User: My starting design is a 63-residue minibinder against MlaB, a protein of the intermembrane phospholipid transport system in Gammaproteobacteria.

Starting design: SEARRNFYYDILDLGKLMAYKKSKNGKVSKEYVKEFVKNLEDFFDEEDLKELHEVMEEVLSQL

Target: MSESLSWMQTGDTLALSGELDQVVLLPLWEMREEAVKGITCIDLSRVSRVDTGGLALLLHLIDLAKKQGNNVTLQGVNDKVYTLAKLYNLPADVLPR

A model of the two together, with the target as the first chain:
């Protein structure tokens, strides 16, 4: 059973599925400008695992969208991802309630 | 803390991997890695940035 990363833009939401880890994130990194075009939300509800490399990728996606003129928030953040984000003191405007 | 410093090493490892994939001859560009880190700086406060940059300088010295 593959744990590869996939993504889909639905409206203004970029929905990610699978794992956000260093092994599988390269295709999304290469397509990042297209993946974040026009989005205001990254949905992680279908992401099974995030490591620190995946978190760094998420930050880059948020920054890239911001440079394209869109503020992006994260949705579907589980407790582990939230804990990592708080540990690293990420700004509240990108975190869910 | 040690957890935050380990995260910074992981950030640098990712930056080096992306720089390697960008290269045509396998030479990792220090400029690319520095820009990779710079794009994340808005997410960190001043104290965290100081430590992130210390880790970056250590890693880049090995290139």
């Amino acid at each position: 059973m593959s744990e590869s990363l996939s993504w889909m833009q639905t409206g203004d939401t970029l929905a990610l599925s699978g794992e956000l880890d260093q092994v599988v994130l390269l295709p999304l990194w290469e397509m990042r400008e297209e993946a974040v075009k026009g989005i205001t939300c990254i949905d992680l509800s279908r992401v099974s695992r995030v490591d620190t490399g995946g978190l760094a990728l998420l930050l880059h996606l948020i920054d890239l969208a911001k440079k394209q003129g869109n503020n992006v928030t994260l949705q579907g953040v589980n407790d582990k991802v939230y804990t990592l984000a708080k540990l690293y003191n990420l700004p509240a405007d990108v975190l869910p309630r | 803390s040690e957890a935050r410093r380990n995260f910074y090493y992981d950030i640098l490892d990712l930056g080096k991997l992306m720089a390697y994939k960008k290269s045509k001859n396998g030479k990792v560009s220090k400029e690319y890695v520095k820009e990779f880190v710079k794009n994340l700086e808005d997410f960190f406060d001043e104290e965290d940035l100081k430590e992130l940059h210390e880790v970056m300088e250590e890693v880049l010295s090995q290139l």

How does the design sit on the target?

Model: It lies against MlaB with two helices. On the first, binder Phe7 meets target Thr52, Leu55 and Tyr88, while binder Leu14 and Met18 reach the patch around target Leu25, Leu26 and Trp29. On the second, binder Phe36, Leu40 and Phe43 follow the target helix bearing Leu59, His60 and Asp63. All structures and effects on binding here are computed predictions, not measurements.

User: Binder Asn39, in the second helix, rests against target His60 and hydrogen-bonds to Lys67. Does the N39G variant hold onto the target as well as the start?

Model: Yes, and even better in the prediction, so it becomes the baseline. Gly39 only grazes target His60 and Asp63, and binder Tyr32 gains a hydrogen bond to target Trp29. Removing the side chain may let the helix settle more comfortably against the target.

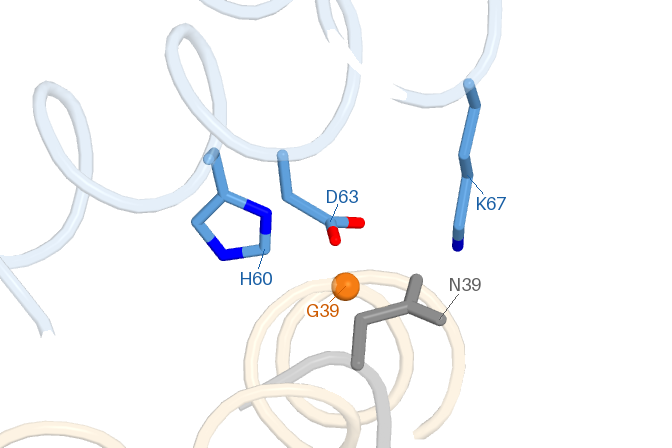
N39G, with the old side chain in gray, the new residue in orange, and target His60, Asp63 and Lys67 in blue. Only one of the repeated predictions is pictured each time, with dashes for its possible hydrogen bonds; the text counts only contacts that most of the models share.

User: Ser1, at the binder's tip, hydrogen-bonds to target Asn89. Does S1L retain, exceed or fall short of the baseline's binding?

Model: It is predicted to retain it, and the baseline stays. Leu1 finds no lasting partner, while binder Phe43 picks up target Pro91. The bond at the tip probably contributes little, as chain ends are often mobile.

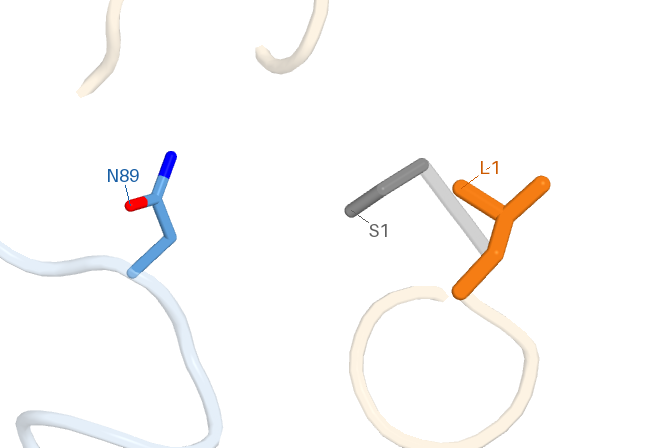
S1L beside target Asn89.

User: Binder Leu14, in the first helix, touches target Gln22, Leu25 and Gly53. Would L14Q be expected to raise or lower binding?

Model: Raise it, most likely, and the change is carried forward. Gln14 keeps those neighbors and adds a hydrogen bond to the backbone of target Gln22. Binder Tyr32 and Phe36 also gain packing against target Trp29 and Ala56, respectively. Glutamine seems to fill the space while offering the backbone a polar partner, which leucine cannot do.

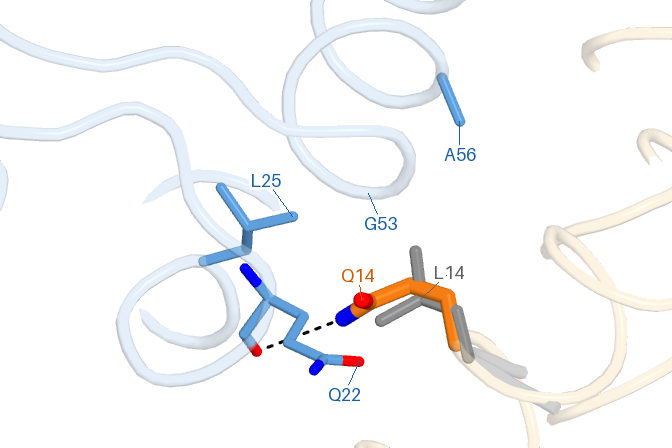
L14Q among target Gln22, Leu25, Gly53 and Ala56.

User: Binder Arg4, early in the first helix, hydrogen-bonds to the backbones of target Tyr88 and Asn89 and lies against Leu90 and Pro91. Does R4L hold on as well?

Model: Yes, just as well by prediction, so the baseline keeps Arg4. Leu4 preserves only the backbone-to-backbone bond with target Tyr88, which suggests that the arginine side chain adds little overall.

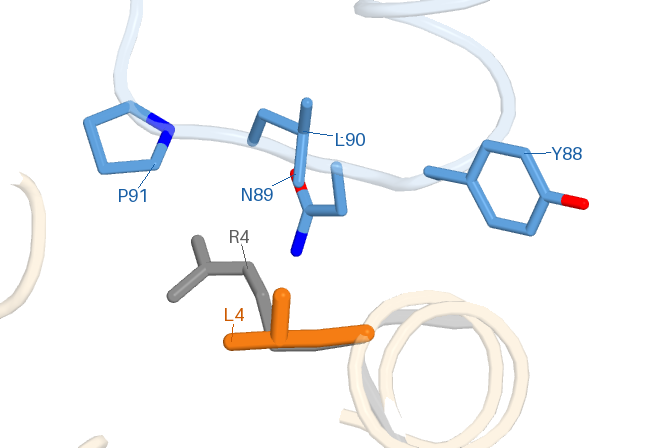
R4L with target Tyr88, Asn89, Leu90 and Pro91.

User: Further along that helix, binder Met18 contacts target Leu25, Leu26 and Trp29. Does M18I match, exceed or fall short of the baseline?

Model: Its predicted binding falls short, so Met18 stays. Ile18 misses target Leu26, and the binder's N-terminal end loses contacts with target Tyr88 and Asn89. Long, flexible methionine probably fits this hydrophobic patch better than a shorter, branched side chain.

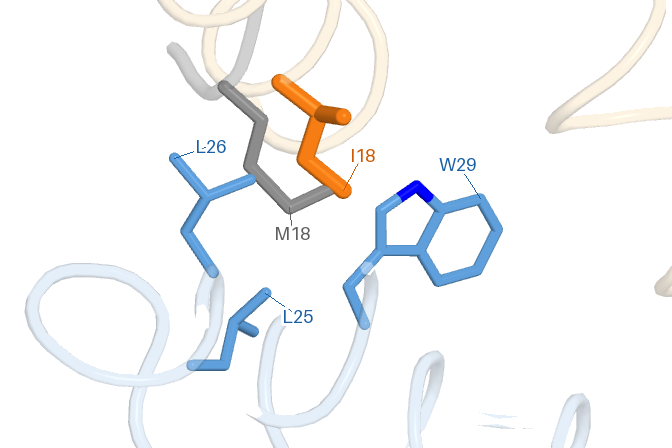
M18I against target Leu25, Leu26 and Trp29.

User: Binder Tyr32, in the second helix, leans on target Trp29 and hydrogen-bonds to it. Should Y32D raise or lower binding?

Model: Neither; binding is expected to stay about level, and the baseline stands. Asp32 makes no stable contact. Binder Gln14 trades target Leu25 for Thr52 and loses its bond to the target Gln22 backbone, which binder Lys21 now engages. These adjustments may offset the missing ring.

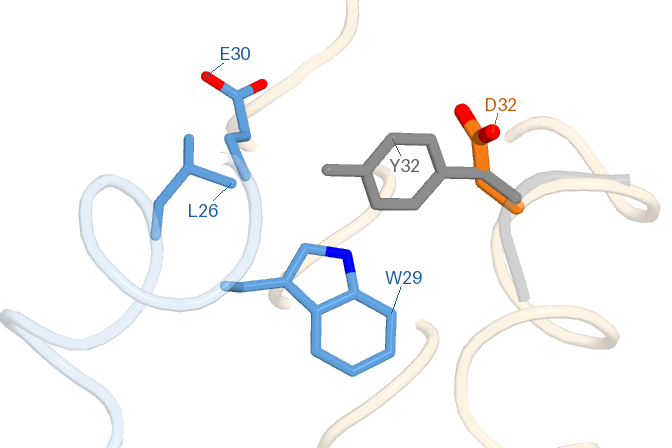
Y32D near target Leu26, Trp29 and Glu30.

User: Binder Lys21, in the first helix, touches target Leu26 and bonds to the Val23 backbone. Binder Phe43, in the second, meets target Leu59, Asp63 and Val94. Does K21E+F43Y hold on as well as the baseline?

Model: Yes, and better still as modelled, so both changes join the baseline. Glu21 keeps only target Leu26. Tyr43 preserves the ring's packing and adds hydrogen bonds to the backbone of target Leu59 and Asp63, while binder Leu17 gains target Val23. The new hydroxyl is a plausible cause, but neither change is tested alone.

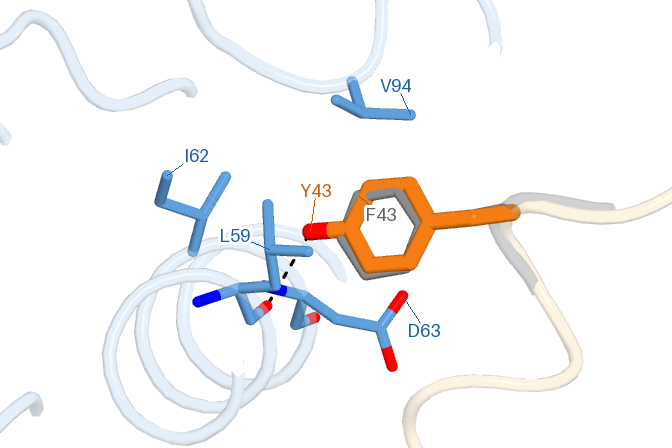
F43Y with target Leu59, Ile62, Asp63 and Val94.

User: In this baseline, binder Arg4 still runs along target Tyr88 through Pro91. Does R4L now retain, exceed or fall short of its binding?

Model: It again retains the predicted binding and is not adopted. Leu4 keeps just the backbone bond to target Tyr88. Binder Ile11 gains target Ala56, and binder Asp10 loses its packing with target Tyr88. The arginine looks replaceable by leucine in both settings.

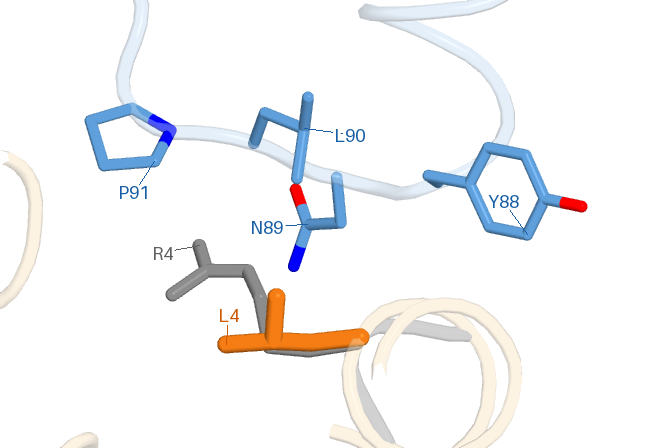
R4L alongside target Tyr88, Asn89, Leu90 and Pro91.

User: Binder Leu17, in the first helix, covers target Gln22 and Val23, and binder Gly39 skims target His60 and Asp63. Would L17G+G39S raise or lower binding?

Model: Lower it sharply, the prediction says, so neither is kept. Gly17 loses hold of the target, while Ser39 presses on target His60 and Asp63 and hydrogen-bonds to the latter. Binder Met18 and Phe36 lose some packing too. Lost hydrophobic contact, a helix loosened by glycine, or crowding at position 39 could each contribute.

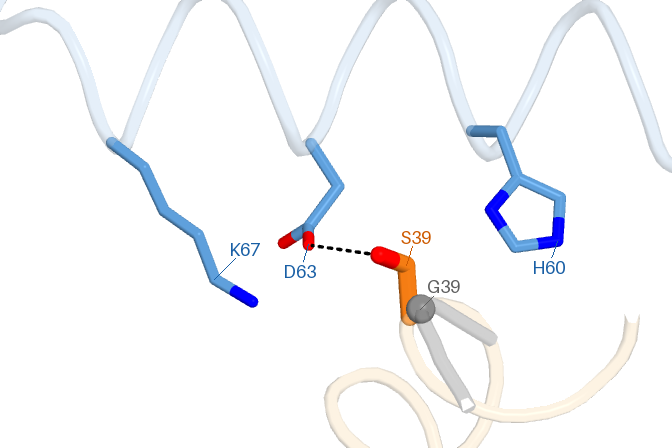
G39S near target His60, Asp63 and Lys67.

User: Binder Phe36, in the second helix, sits among target Trp29, Ala56 and His60, and its backbone bonds to that histidine. Does F36I hold on as well?

Model: No, it is predicted to hold on far less well, and Phe36 stays. Ile36 keeps target Trp29 and the backbone bond but no longer packs with Ala56 or His60. Binder Gln14 also loses target Gln22. The broad ring apparently spans a space that isoleucine cannot fill, and new contacts along the first helix do not compensate.

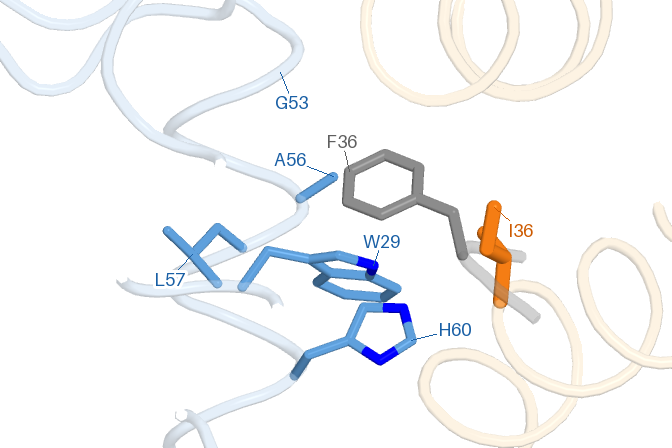
F36I among target Trp29, Gly53, Ala56, Leu57 and His60.

User: Binder Ala3, at the start of the first helix, touches target Tyr88. Does A3P retain, exceed or fall short of the baseline's binding?

Model: It exceeds it in the prediction and becomes the baseline. Pro3 touches the same tyrosine, and binder Asp10, Glu21 and Tyr32 lose some packing, so the contacts do not explain the gain. Proline is often well suited to a helix's first turn and may steady this end.

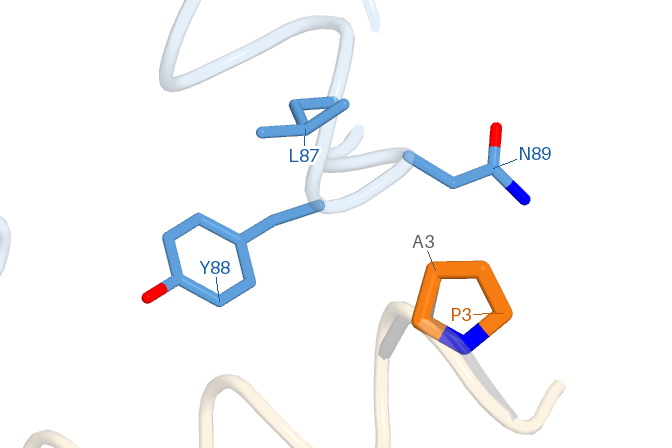
A3P beside target Leu87, Tyr88 and Asn89.

User: Binder Gln14 bonds to the target Gln22 backbone and touches Leu25 and Gly53, while binder Gly39 brushes target His60 and Asp63. Which way would Q14L+G39N move binding?

Model: Far down, by prediction, so the baseline stays. The variant has no reliable modelled placement, leaving no contacts to interpret. The result agrees with the earlier gains from glutamine and glycine, though the loss cannot be divided between the two reversals.

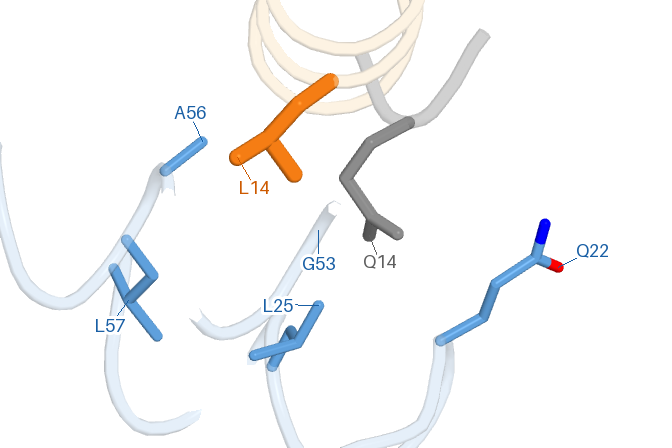
Q14L with target Gln22, Leu25, Gly53, Ala56 and Leu57.

User: Binder Arg4 lies along target Tyr88 through Pro91, and binder Gln14 meets target Gln22, Leu25 and Gly53. Does R4S+Q14M hold on as well as the baseline?

Model: No, its computed hold is much weaker, and it is set aside. Ser4 keeps only the backbone bond to target Tyr88. Met14 has glutamine's neighbors but lacks its hydrogen bond. Since position 4 tolerates leucine, suspicion falls on Q14M, although serine there is never tested alone.

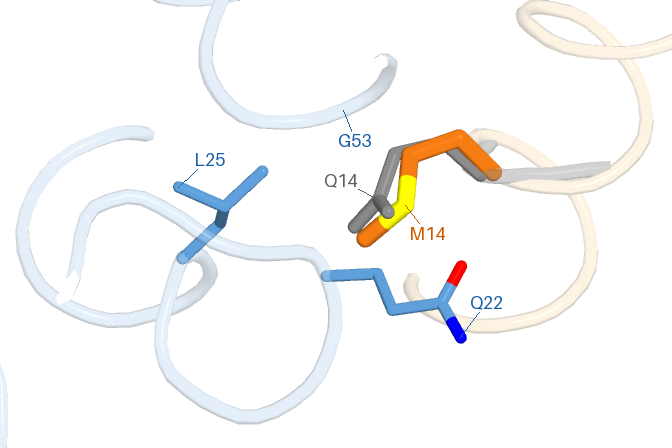
Q14M against target Gln22, Leu25 and Gly53.

User: Binder Gly39 makes only glancing contact with target His60 and Asp63. Does G39T match, exceed or fall short of the baseline?

Model: It falls far short in predicted binding, so Gly39 stays. Thr39 contacts both residues and hydrogen-bonds to target His60, while binder Arg4 loses target Pro91. A branched side chain may prop the helices apart, costing more than the bond returns.

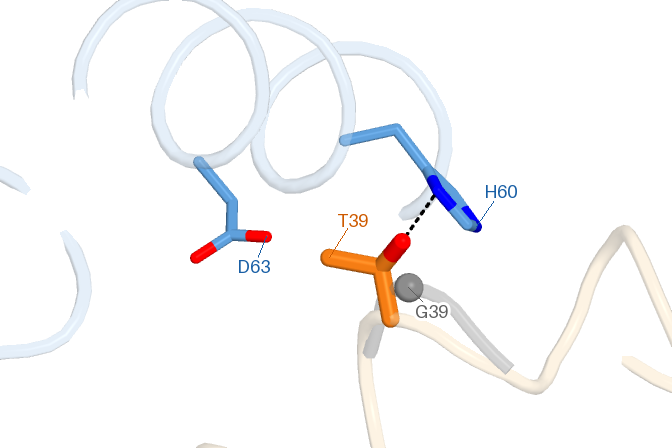
G39T beside target His60 and Asp63.

User: Next door, binder Leu40 nestles against target Ala56, Leu59 and His60. Would L40F be expected to raise or lower binding?

Model: Lower it, most likely, so Leu40 remains. Phe40 touches the same residues, but binder Leu17 loses target Val23. The larger, stiffer ring may fit this spot less well and nudge the binder out of position.

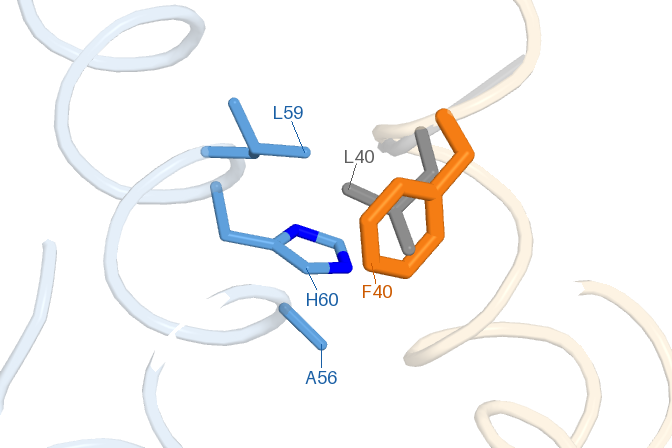
L40F against target Ala56, Leu59 and His60.

User: With binder Gly39 still just skirting target His60 and Asp63, does G39H hold on as well?

Model: No, it is predicted to hold on less well and is not kept. His39 reaches target His60, Asp63, Leu64 and Lys67 and hydrogen-bonds to Asp63. A side chain here seems to hinder close approach despite the added contacts. Size alone cannot be the reason, since histidine costs less than the smaller threonine.

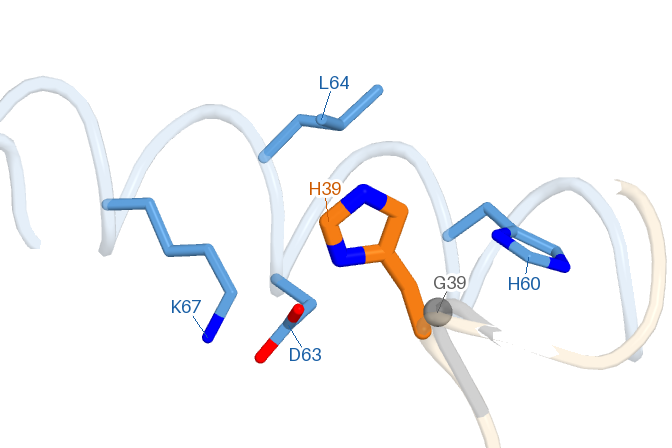
G39H with target His60, Asp63, Leu64 and Lys67.

User: Which design comes out best overall?

Model: The one carrying A3P+L14Q+K21E+N39G+F43Y, which has a confidently modelled interface and is predicted to bind far better than the start.

Final design: SEPRRNFYYDILDQGKLMAYEKSKNGKVSKEYVKEFVKGLEDYFDEEDLKELHEVMEEVLSQL

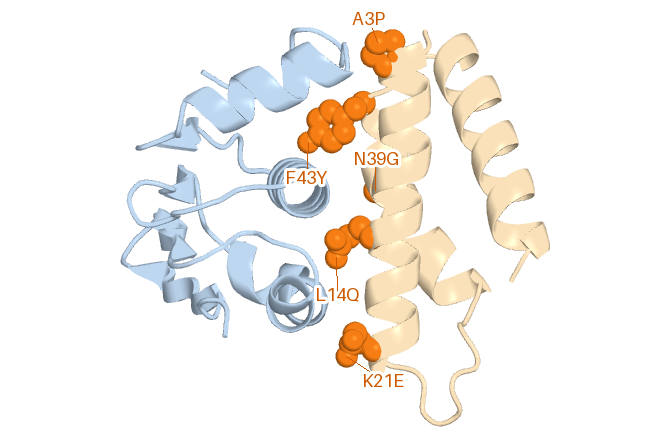
The final complex, with the target in pale blue, the binder in pale orange and the side chains that differ from the start as orange spheres.

User: What does this target want from a binder?

Model: The predictions favor a closely fitted hydrophobic core: flexible Met18 on target Leu26 and Trp29, aromatic Phe36 between target Trp29, Ala56 and His60, and moderately sized Leu40 by target Leu59. Around it, they favor polar Gln14 reaching the target Gln22 backbone, glycine at binder position 39 opposite target His60 and Asp63, and Pro3 opening the binder's first helix. Binder Tyr43, which combines packing with hydrogen bonding, is supported only together with Glu21.

Binder positions 1, 4 and 32 tolerate the single changes tried. The predictions argue against isoleucine at 18 or 36, phenylalanine at 40, leucine and possibly methionine at 14, and the pair L17G+G39S. They also disfavor asparagine, threonine and histidine at 39, even though each offers the target a hydrogen bond.